User: How does a nanobody grip a helical surface where exposed hydrophobic side chains lie among polar and charged ones? The target is L-idonate 5-dehydrogenase from Micrococcaceae, possibly just one domain of it.

Target sequence: MERRSLNRPVLEKYLREHALASQMCLRYLGAVCHQWRNTDLGPELAKMYEQVRDDHNDLRAIMGRLGFEEISGCRVRIGNKCLSDRFSTIKMGIPPTMAGTQMQLDAVCGLLSSKLAMWNTLLSLVTSEERLNPVELISLAERGQWQIDRVHSLSSQMRPEQFTYTRR

Starting nanobody: QVQLQESGGGLVQAGGSLRLSCAASGRTDSLDLMAWFRQTPGKEREFVAAIDLSDDSTLYADSVKGRLTISRGNAKNTVSLQMNVLKPDDTAVYYCAALELSFNSISVYWGQGTQVTVSS

Predicted complex (target, then binder):
């Protein structure tokens, strides 16, 4: 009577939308990592990519524990590609690898902020859904905050290299 | 800018009871959750119980269900942990936590901890 019931269809849609956003974040960050791989920032960018990828996998694991598994197998197969994956990619707009570095970083920052909002939304639901683990979610949210702060710092360091030059 | 102060820890015999209290002060208007964690030496901090400050709904770790009860205290942004039928395994430093959740940030505030020792 005092405990609110979880609206599972709404939560499932919300998390699926964030899973797609997380994939796009990895594509933008991956493009930055590739472009800057031979710089002194390369190793740090690679570490951040791995951490964000781990967060994506953690999100998928959380969705699995909630019973929101993706449908295994492809509904329609053409060669080695699934049509539903292609449709999702098409809806995301301009491919990340065609954007310039600062636009890629701006997109990453926005998508990381959206991810933190998702972790906080899940944290706010821990008393309504026992399958949500508060220790795990606090760790994910704190890591997400660190990622946002770090992208801001990296962006600060990388802007002069992109937009200015040294006069002699 | 939130300070947490725990109280009520101490030594108790197995089967006994204790009541812990945590008072939040400072800029507390935006706190979303308050919780209790515990830590024994050499182990990671373990979740005990949480309460949602908006509707008083609660969550408990399986290891404490039926024995420990989190509730609002008399003062605003005060929570209590009633601990009954205590076991030696409940011996730990108990920490209060408060969570502030916003669109683009998380703040986790921790108290200094209060020792609970359950003797057999």
């Amino acid at each position: 009577m005092e405990r609110r019931s979880l609206n599972r269809p709404v939560l499932e849609k919300y998390l699926r939308e964030h899973a797609l956003a997380s994939q796009m974040c990895l594509r933008y960050l991956g493009a930055v990592c590739h472009q800057w791989r031979n710089t002194d920032l390369g190793p740090e960018l690679a570490k951040m990519y791995e951490q964000v990828r781990d967060d994506h996998n953690d999100l998928r694991a959380i969705m699995g524990r909630l019973g929101f598994e993706e449908i295994s197998g492809c509904r329609v197969r053409i060669g080695n590609k699934c049509l539903s994956d292609r449709f999702s990619t098409i809806k995301m707009g301009i491919p990340p690898t065609m954007a310039g570095t600062q636009m890629q970083l701006d997109a990453v920052c926005g998508l990381l902020s959206s991810k933190l909002a998702m972790w906080n939304t899940l944290l706010s639901l821990v008393t309504s859904e026992e399958r949500l683990n508060p220790v795990e979610l606090i760790s994910l949210a704190e890591r997400g905050q660190w990622q946002i702060d770090r992208v801001h710092s990296l962006s600060s360091q990388m802007r002069p290299e992109q937009f200015t030059y040294t006069r002699r | 800018q939130v300070q947490l102060q725990e109280s009520g820890g101490g030594l108790v015999q197995a089967g006994g009871s204790l009541r812990l209290s945590c008072a939040a002060s400072g800029r507390t208007d935006s706190l979303d959750l308050m919780a209790w964690f515990r830590q024994t030496p050499g182990k990671e901090r373990e979740f005990v119980a949480a309460i949602d400050l908006s509707d008083d709904s609660t969550l408990y770790a399986d290891s404490v269900k039926g024995r420990l009860t989190i509730s609002r205290g008399n003062a605003k942004n005060t929570v209590s942990l009633q601990m009954n039928v205590l076991k030696p395994d409940d011996t730990a430093v108990y920490y209060c936590a408060a969570l502030e959740l916003s669109f683009n940030s998380i703040s986790v505030y921790w108290g200094q901890g209060t020792q609970v020792t359950v003797s057999s």

Expert: It has to cover the hydrophobic groups while finding partners for any polar groups it buries. All structures and binding effects here are computed, not measured.

Numbering runs sequentially along each chain, with no antibody scheme. At the start, the binder's CDR3 loop lies against target residues from Ala117 to Gln145, including Leu123 and Ile138. Its CDR2 region meets target Val126 and Thr127, and its framework residue Phe47 rests on target Pro134.

User: What does the first round, p.Ser102Gly + p.Ile106Phe in CDR3, do?

Expert: Predicted affinity rises sharply, making this the best design so far. Binder Ile106 lies against target Ala141 and Glu142, whereas Phe106 also reaches Leu116, Leu123 and Ile138, keeping the backbone hydrogen bond to Gln145. Gly102 retains serine's backbone hydrogen bond to target Asn120. The ring plausibly covers more hydrophobic surface, but the two substitutions share the credit.

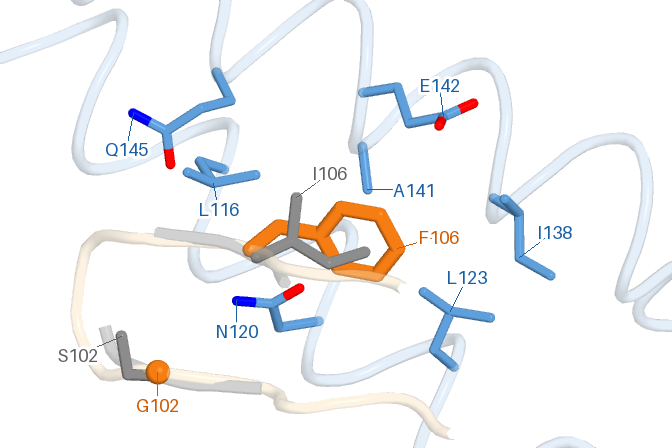
The p.Ser102Gly + p.Ile106Phe substitutions with target Leu116, Asn120, Leu123 and Ile138, showing old side chains in gray, new ones in orange and target residues in blue. Here and below, any dashes link polar atoms that lie close in one sampled model; a bond that most other predictions lack is treated as absent in the text.

User: How about p.Leu33Asp + p.Phe106Met?

Expert: Computed binding goes down steeply, and no reliable pose emerges. Binder Leu33, in CDR1, grazes target Leu123 and Val126, so aspartate would put a charge beside hydrophobic groups. Methionine replaces the broad ring at 106 with a flexible chain. Either could be responsible.

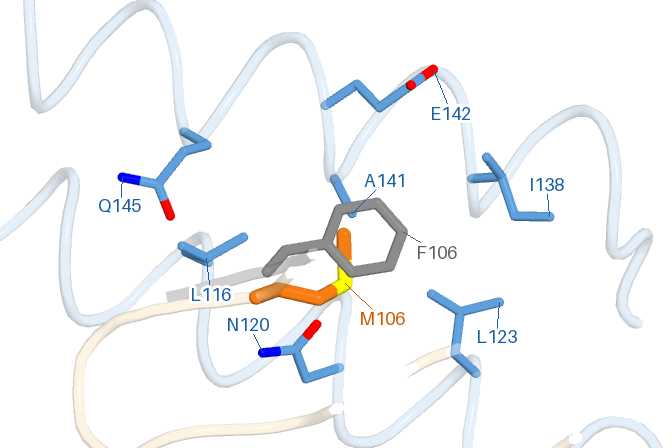
The p.Phe106Met substitution, laid onto the earlier pose, with target Leu116, Leu123 and Ile138.

User: And p.Gly102Ala by itself?

Expert: It scores below the best design so far. The backbone hydrogen bond to target Asn120 survives, so the contacts don't explain the loss. Perhaps the loop favors a backbone shape that glycine adopts more easily.

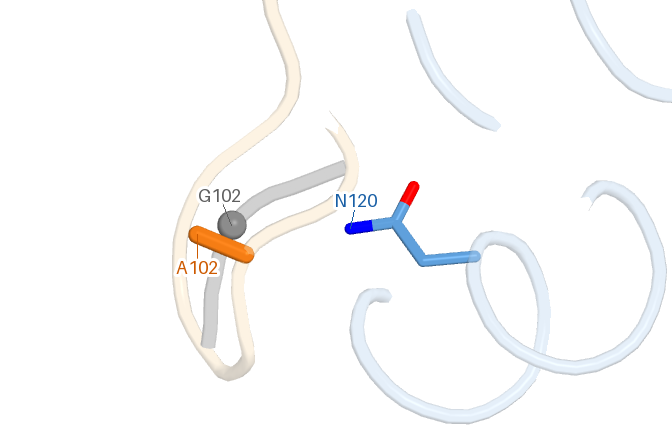
The p.Gly102Ala substitution beside target Asn120.

User: What happens with p.Asn104Asp + p.Val108Ser, both in CDR3?

Expert: Predicted affinity falls. Binder residue 104 only skims target Ser113, Leu116 and Gln145 in either form, with aspartate also brushing Ile148. Ser108 hydrogen-bonds to target Glu142, where valine makes a packing contact. That bond may not repay the cost of shedding water, or the new charge at 104 may be unwelcome.

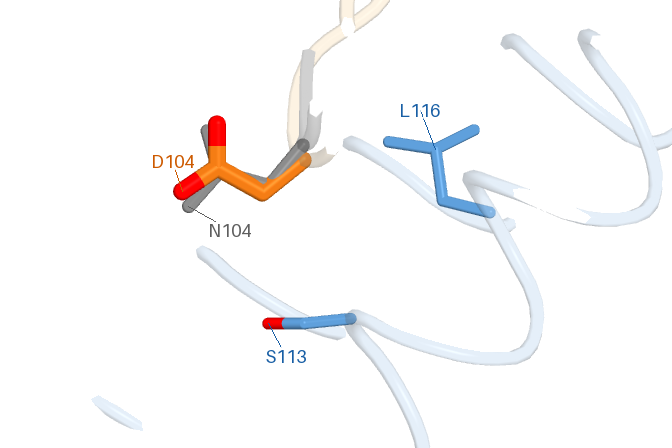
The p.Asn104Asp substitution near target Ser113 and Leu116.

User: Where does p.Thr58Ser + p.Gly102Tyr land?

Expert: It scores far below the best design so far, without a dependable pose. Binder Thr58, in CDR2, has only a glancing contact with target Thr127. Since even alanine is unfavorable at 102, the bulky tyrosine is the likelier cause, though it isn't tested alone.

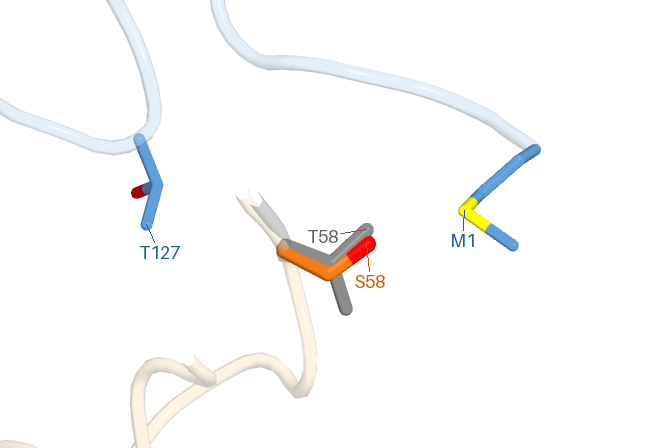
The p.Thr58Ser substitution, laid onto the earlier pose, near target Met1 and Thr127.

User: What comes of p.Asp52Asn in CDR2?

Expert: Computed binding goes up, and this becomes the best design so far. Binder Asp52 hardly meets target Ser124 and Thr127, while Asn52 hydrogen-bonds to the Ser124 backbone and settles against Thr127. The amide can donate a hydrogen bond, which a carboxylate cannot, and is probably easier to bury.

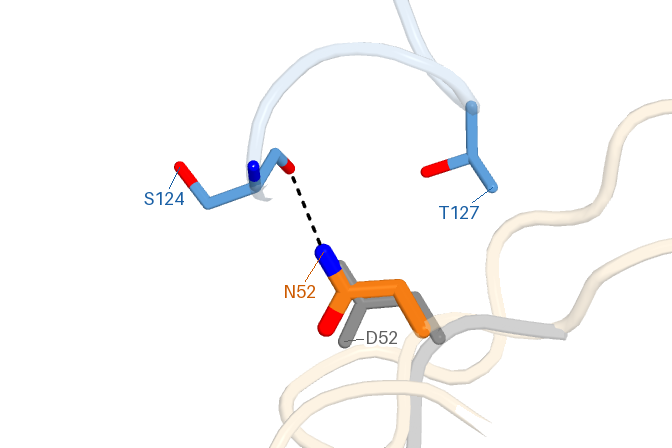
The p.Asp52Asn substitution with target Ser124 and Thr127.

User: Does p.Leu59His, also in CDR2, change anything?

Expert: Predicted affinity holds about level, so leucine stays. Both side chains lie against target Val126 and Thr127, but histidine trades Pro134 for Glu130. Binder framework residue Phe37 also picks up target Val135. These gains and losses may simply cancel.

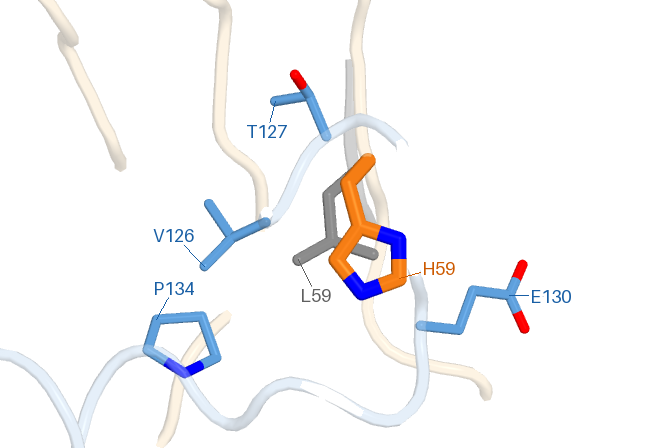
The p.Leu59His substitution with target Val126, Thr127, Glu130 and Pro134.

User: What about p.Leu99Tyr + p.Phe106Trp in CDR3?

Expert: Predicted affinity falls a long way, and the pose becomes uncertain. In the best design so far, binder Leu99 and Phe106 both press on target Leu123 and Ile138. Enlarging both could overcrowd that shared patch, although the pair doesn't reveal which matters more.

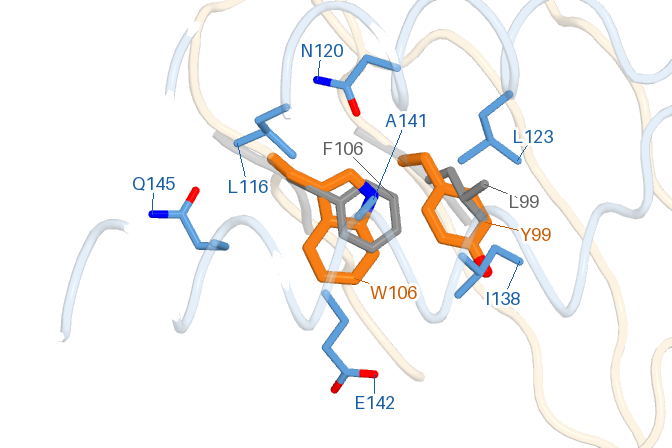
The p.Leu99Tyr + p.Phe106Trp substitutions with target Leu116, Leu123 and Ile138.

User: How does p.Thr58Ile fare?

Expert: It scores about even with the best design so far and isn't kept. Binder Thr58 brushes target Arg3 and Thr127, and isoleucine brushes only Thr127. Binder Phe37 again reaches target Val135, with no evident benefit. Position 58 seems too peripheral for extra hydrophobicity to help.

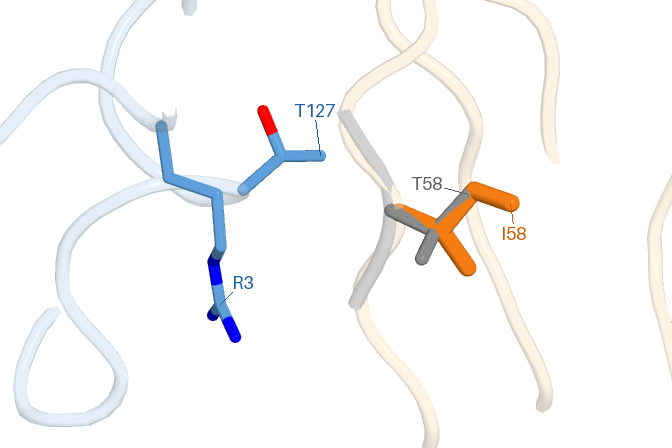
The p.Thr58Ile substitution near target Arg3 and Thr127.

User: And p.Asp55Asn + p.Thr58Lys in CDR2?

Expert: Computed binding is essentially unchanged, so neither is carried forward. Binder residue 55 swaps a faint contact with target Arg4 for one with Met1, and Lys58 merely grazes target Thr127. Both probably stay mostly in water, where a change of charge matters little.

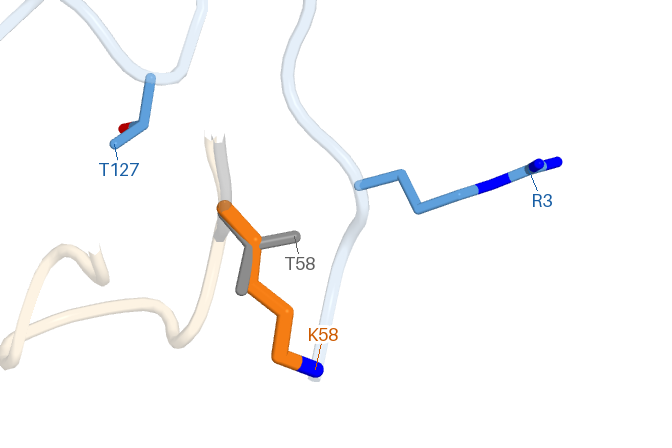
The p.Thr58Lys substitution near target Arg3 and Thr127.

User: What is the effect of p.Phe103Ala + p.Val108Ile in CDR3?

Expert: Predicted affinity rises, and both join the best design so far. By this stage binder Phe103 only skims target Ser113 and Ala117, and alanine still brushes Ala117. Ile108 rests on target Ile138, whereas valine rests on Glu142. A hydrophobic partner should suit this side chain better, but removing an underused ring could also contribute.

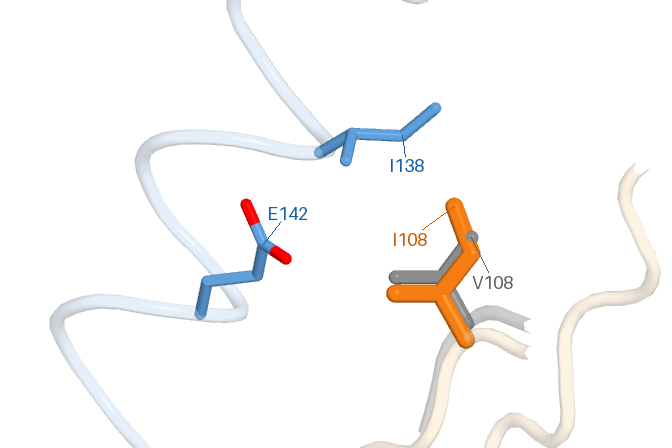
The p.Val108Ile substitution with target Ile138 and Glu142.

User: How does p.Leu59Asn + p.Gly102Asp compare?

Expert: It scores below the best design so far. Binder Asn59 stays against target Val126 and Thr127 and gains a hydrogen bond to the Val126 backbone, but loses Pro134. Asp102 keeps the backbone bond to target Asn120. Given the alanine result, losing glycine could be enough to explain the decline.

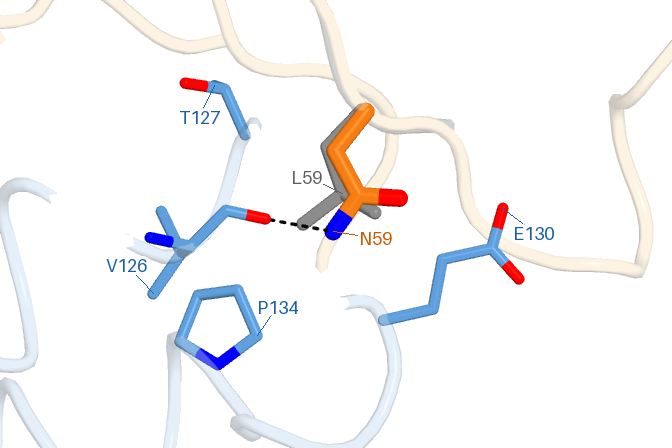
The p.Leu59Asn substitution with target Val126, Thr127, Glu130 and Pro134.

User: What does p.Leu33Ala do alone?

Expert: Computed binding goes down heavily. Binder Leu33 touches target Leu123, Val126 and Thr127 only lightly, yet with alanine the position has no stable contact, the pose moves, and binder Asn52 loses its packing against Thr127. Leucine may brace the neighboring loops, doing more than its light contacts suggest.

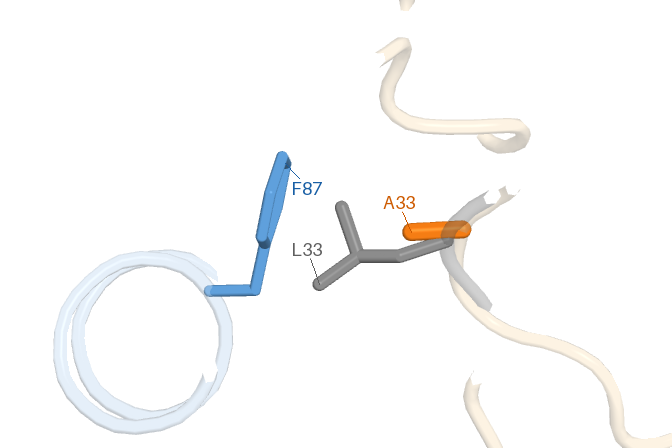
The p.Leu33Ala substitution, with the old binder laid onto the new pose and target Phe87 drawn.

User: And p.Leu33Tyr + p.Ser105Phe?

Expert: Predicted affinity falls drastically, with no trustworthy pose. Tyrosine may be too large for leucine's place beside target Leu123 and Val126. Binder Ser105 makes a backbone hydrogen bond to target Asn120, which a bulky ring could disturb. Their effects can't be separated.

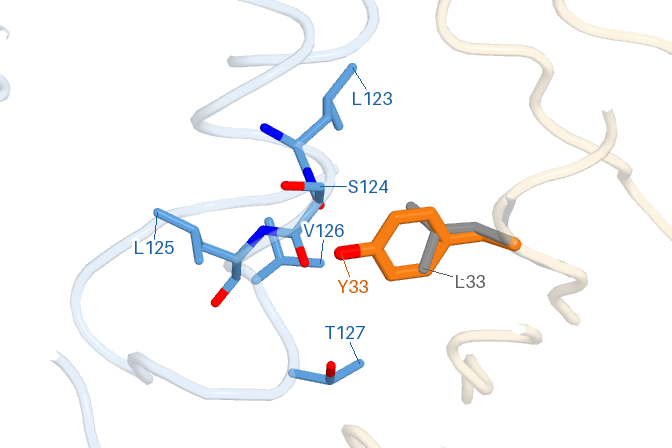
The p.Leu33Tyr substitution, laid onto the earlier pose, beside target Leu123 through Thr127.

User: What follows from p.Gly102Ile + p.Asn104Ser?

Expert: Computed binding goes down. Binder Ile102 preserves the backbone bond to target Asn120, and Ser104 sits against target Ser113, where asparagine only brushes Leu116 and Gln145. Nothing in these contacts accounts for the drop, but it fits a preference for glycine at 102.

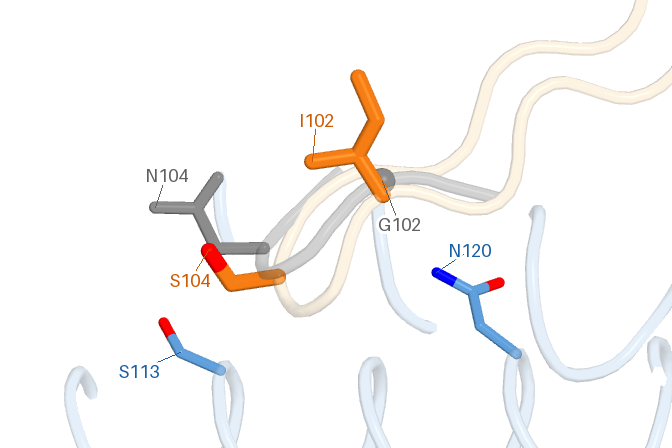
The p.Gly102Ile + p.Asn104Ser substitutions with target Ser113 and Asn120.

User: How does p.Ser105Thr + p.Phe106Ile turn out?

Expert: The pair scores below the best design so far. Binder Thr105 keeps the backbone bond to target Asn120. Ile106 holds on to target Ala141 and the bond to Gln145, but gives up Leu116, Leu123, Ile138 and Glu142. That lost coverage is the likely cause, though threonine may play a part.

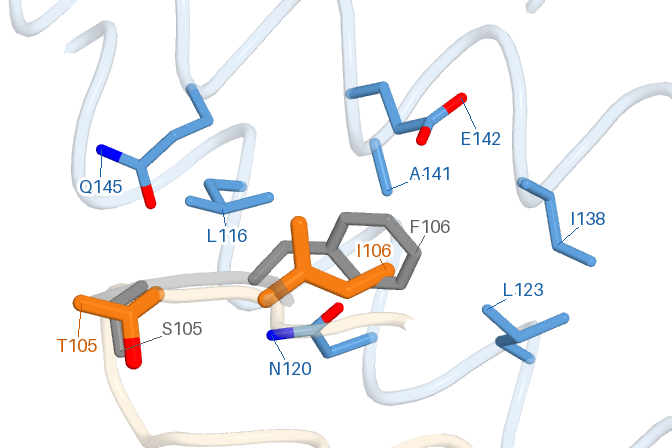
The p.Ser105Thr + p.Phe106Ile substitutions with target Leu116, Asn120, Leu123, Ile138 and Ala141.

User: What about p.Phe106Trp alone?

Expert: Predicted affinity falls sharply. Binder Trp106 still meets target Leu116, Ile138, Ala141 and Glu142, but loses Leu123 and the backbone hydrogen bond to Gln145. The larger ring apparently cannot sit as phenylalanine does, which may also help explain the result for p.Leu99Tyr + p.Phe106Trp.

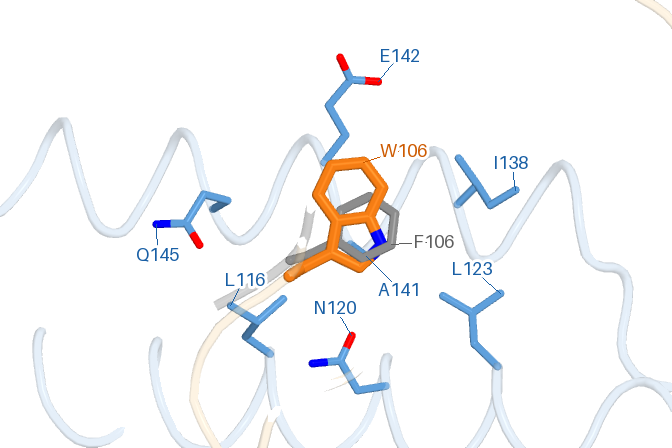
The p.Phe106Trp substitution with target Leu116, Leu123, Ile138, Ala141, Glu142 and Gln145.

User: Which design comes out best overall?

Expert: The one carrying p.Asp52Asn + p.Ser102Gly + p.Phe103Ala + p.Ile106Phe + p.Val108Ile. Its computed binding is far above that of the starting nanobody, and its interface is predicted with confidence.

Final nanobody: QVQLQESGGGLVQAGGSLRLSCAASGRTDSLDLMAWFRQTPGKEREFVAAINLSDDSTLYADSVKGRLTISRGNAKNTVSLQMNVLKPDDTAVYYCAALELGANSFSIYWGQGTQVTVSS

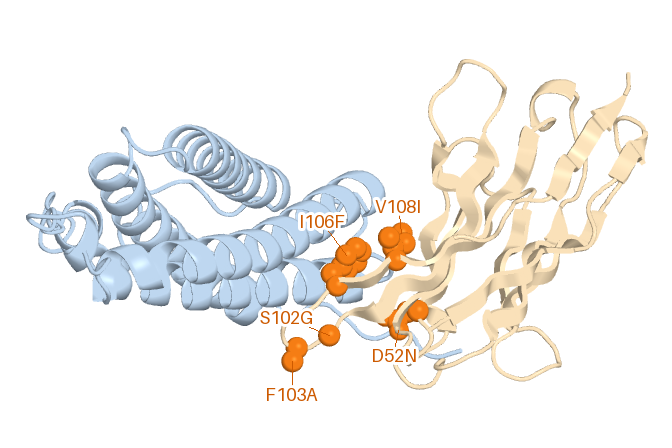
The whole final complex, with the target in pale blue, the binder in pale orange and the side chains that differ from the start as orange spheres.

User: So what does this target want from a binder?

Expert: The predictions favor well-fitted hydrophobic cover over target Leu116, Leu123 and Ile138. Binder Phe106 spans that patch, with Leu99, Leu101, Ile108 and framework Phe37 covering parts of it. Binder Leu59 and Phe47 extend the cover to target Pro134, although histidine is tolerated at 59.

Around this core, they favor neutral hydrogen-bonding partners: binder Asn52 for the target's Ser124 backbone, Ser57 for target Thr127, and the CDR3 backbone for target Asn120 and Gln145. They also prefer glycine at binder position 102 and leucine at 33, while 103 needs no ring and peripheral 55 and 58 appear more forgiving.

The changes to avoid, on these predictions, are adding a side chain at 102, shrinking Leu33 and enlarging Phe106 to tryptophan. Pairs that bring new aromatic rings to 33 and 105 or to 99 and 106 also fare poorly, and an extra hydrogen bond does not by itself raise predicted affinity.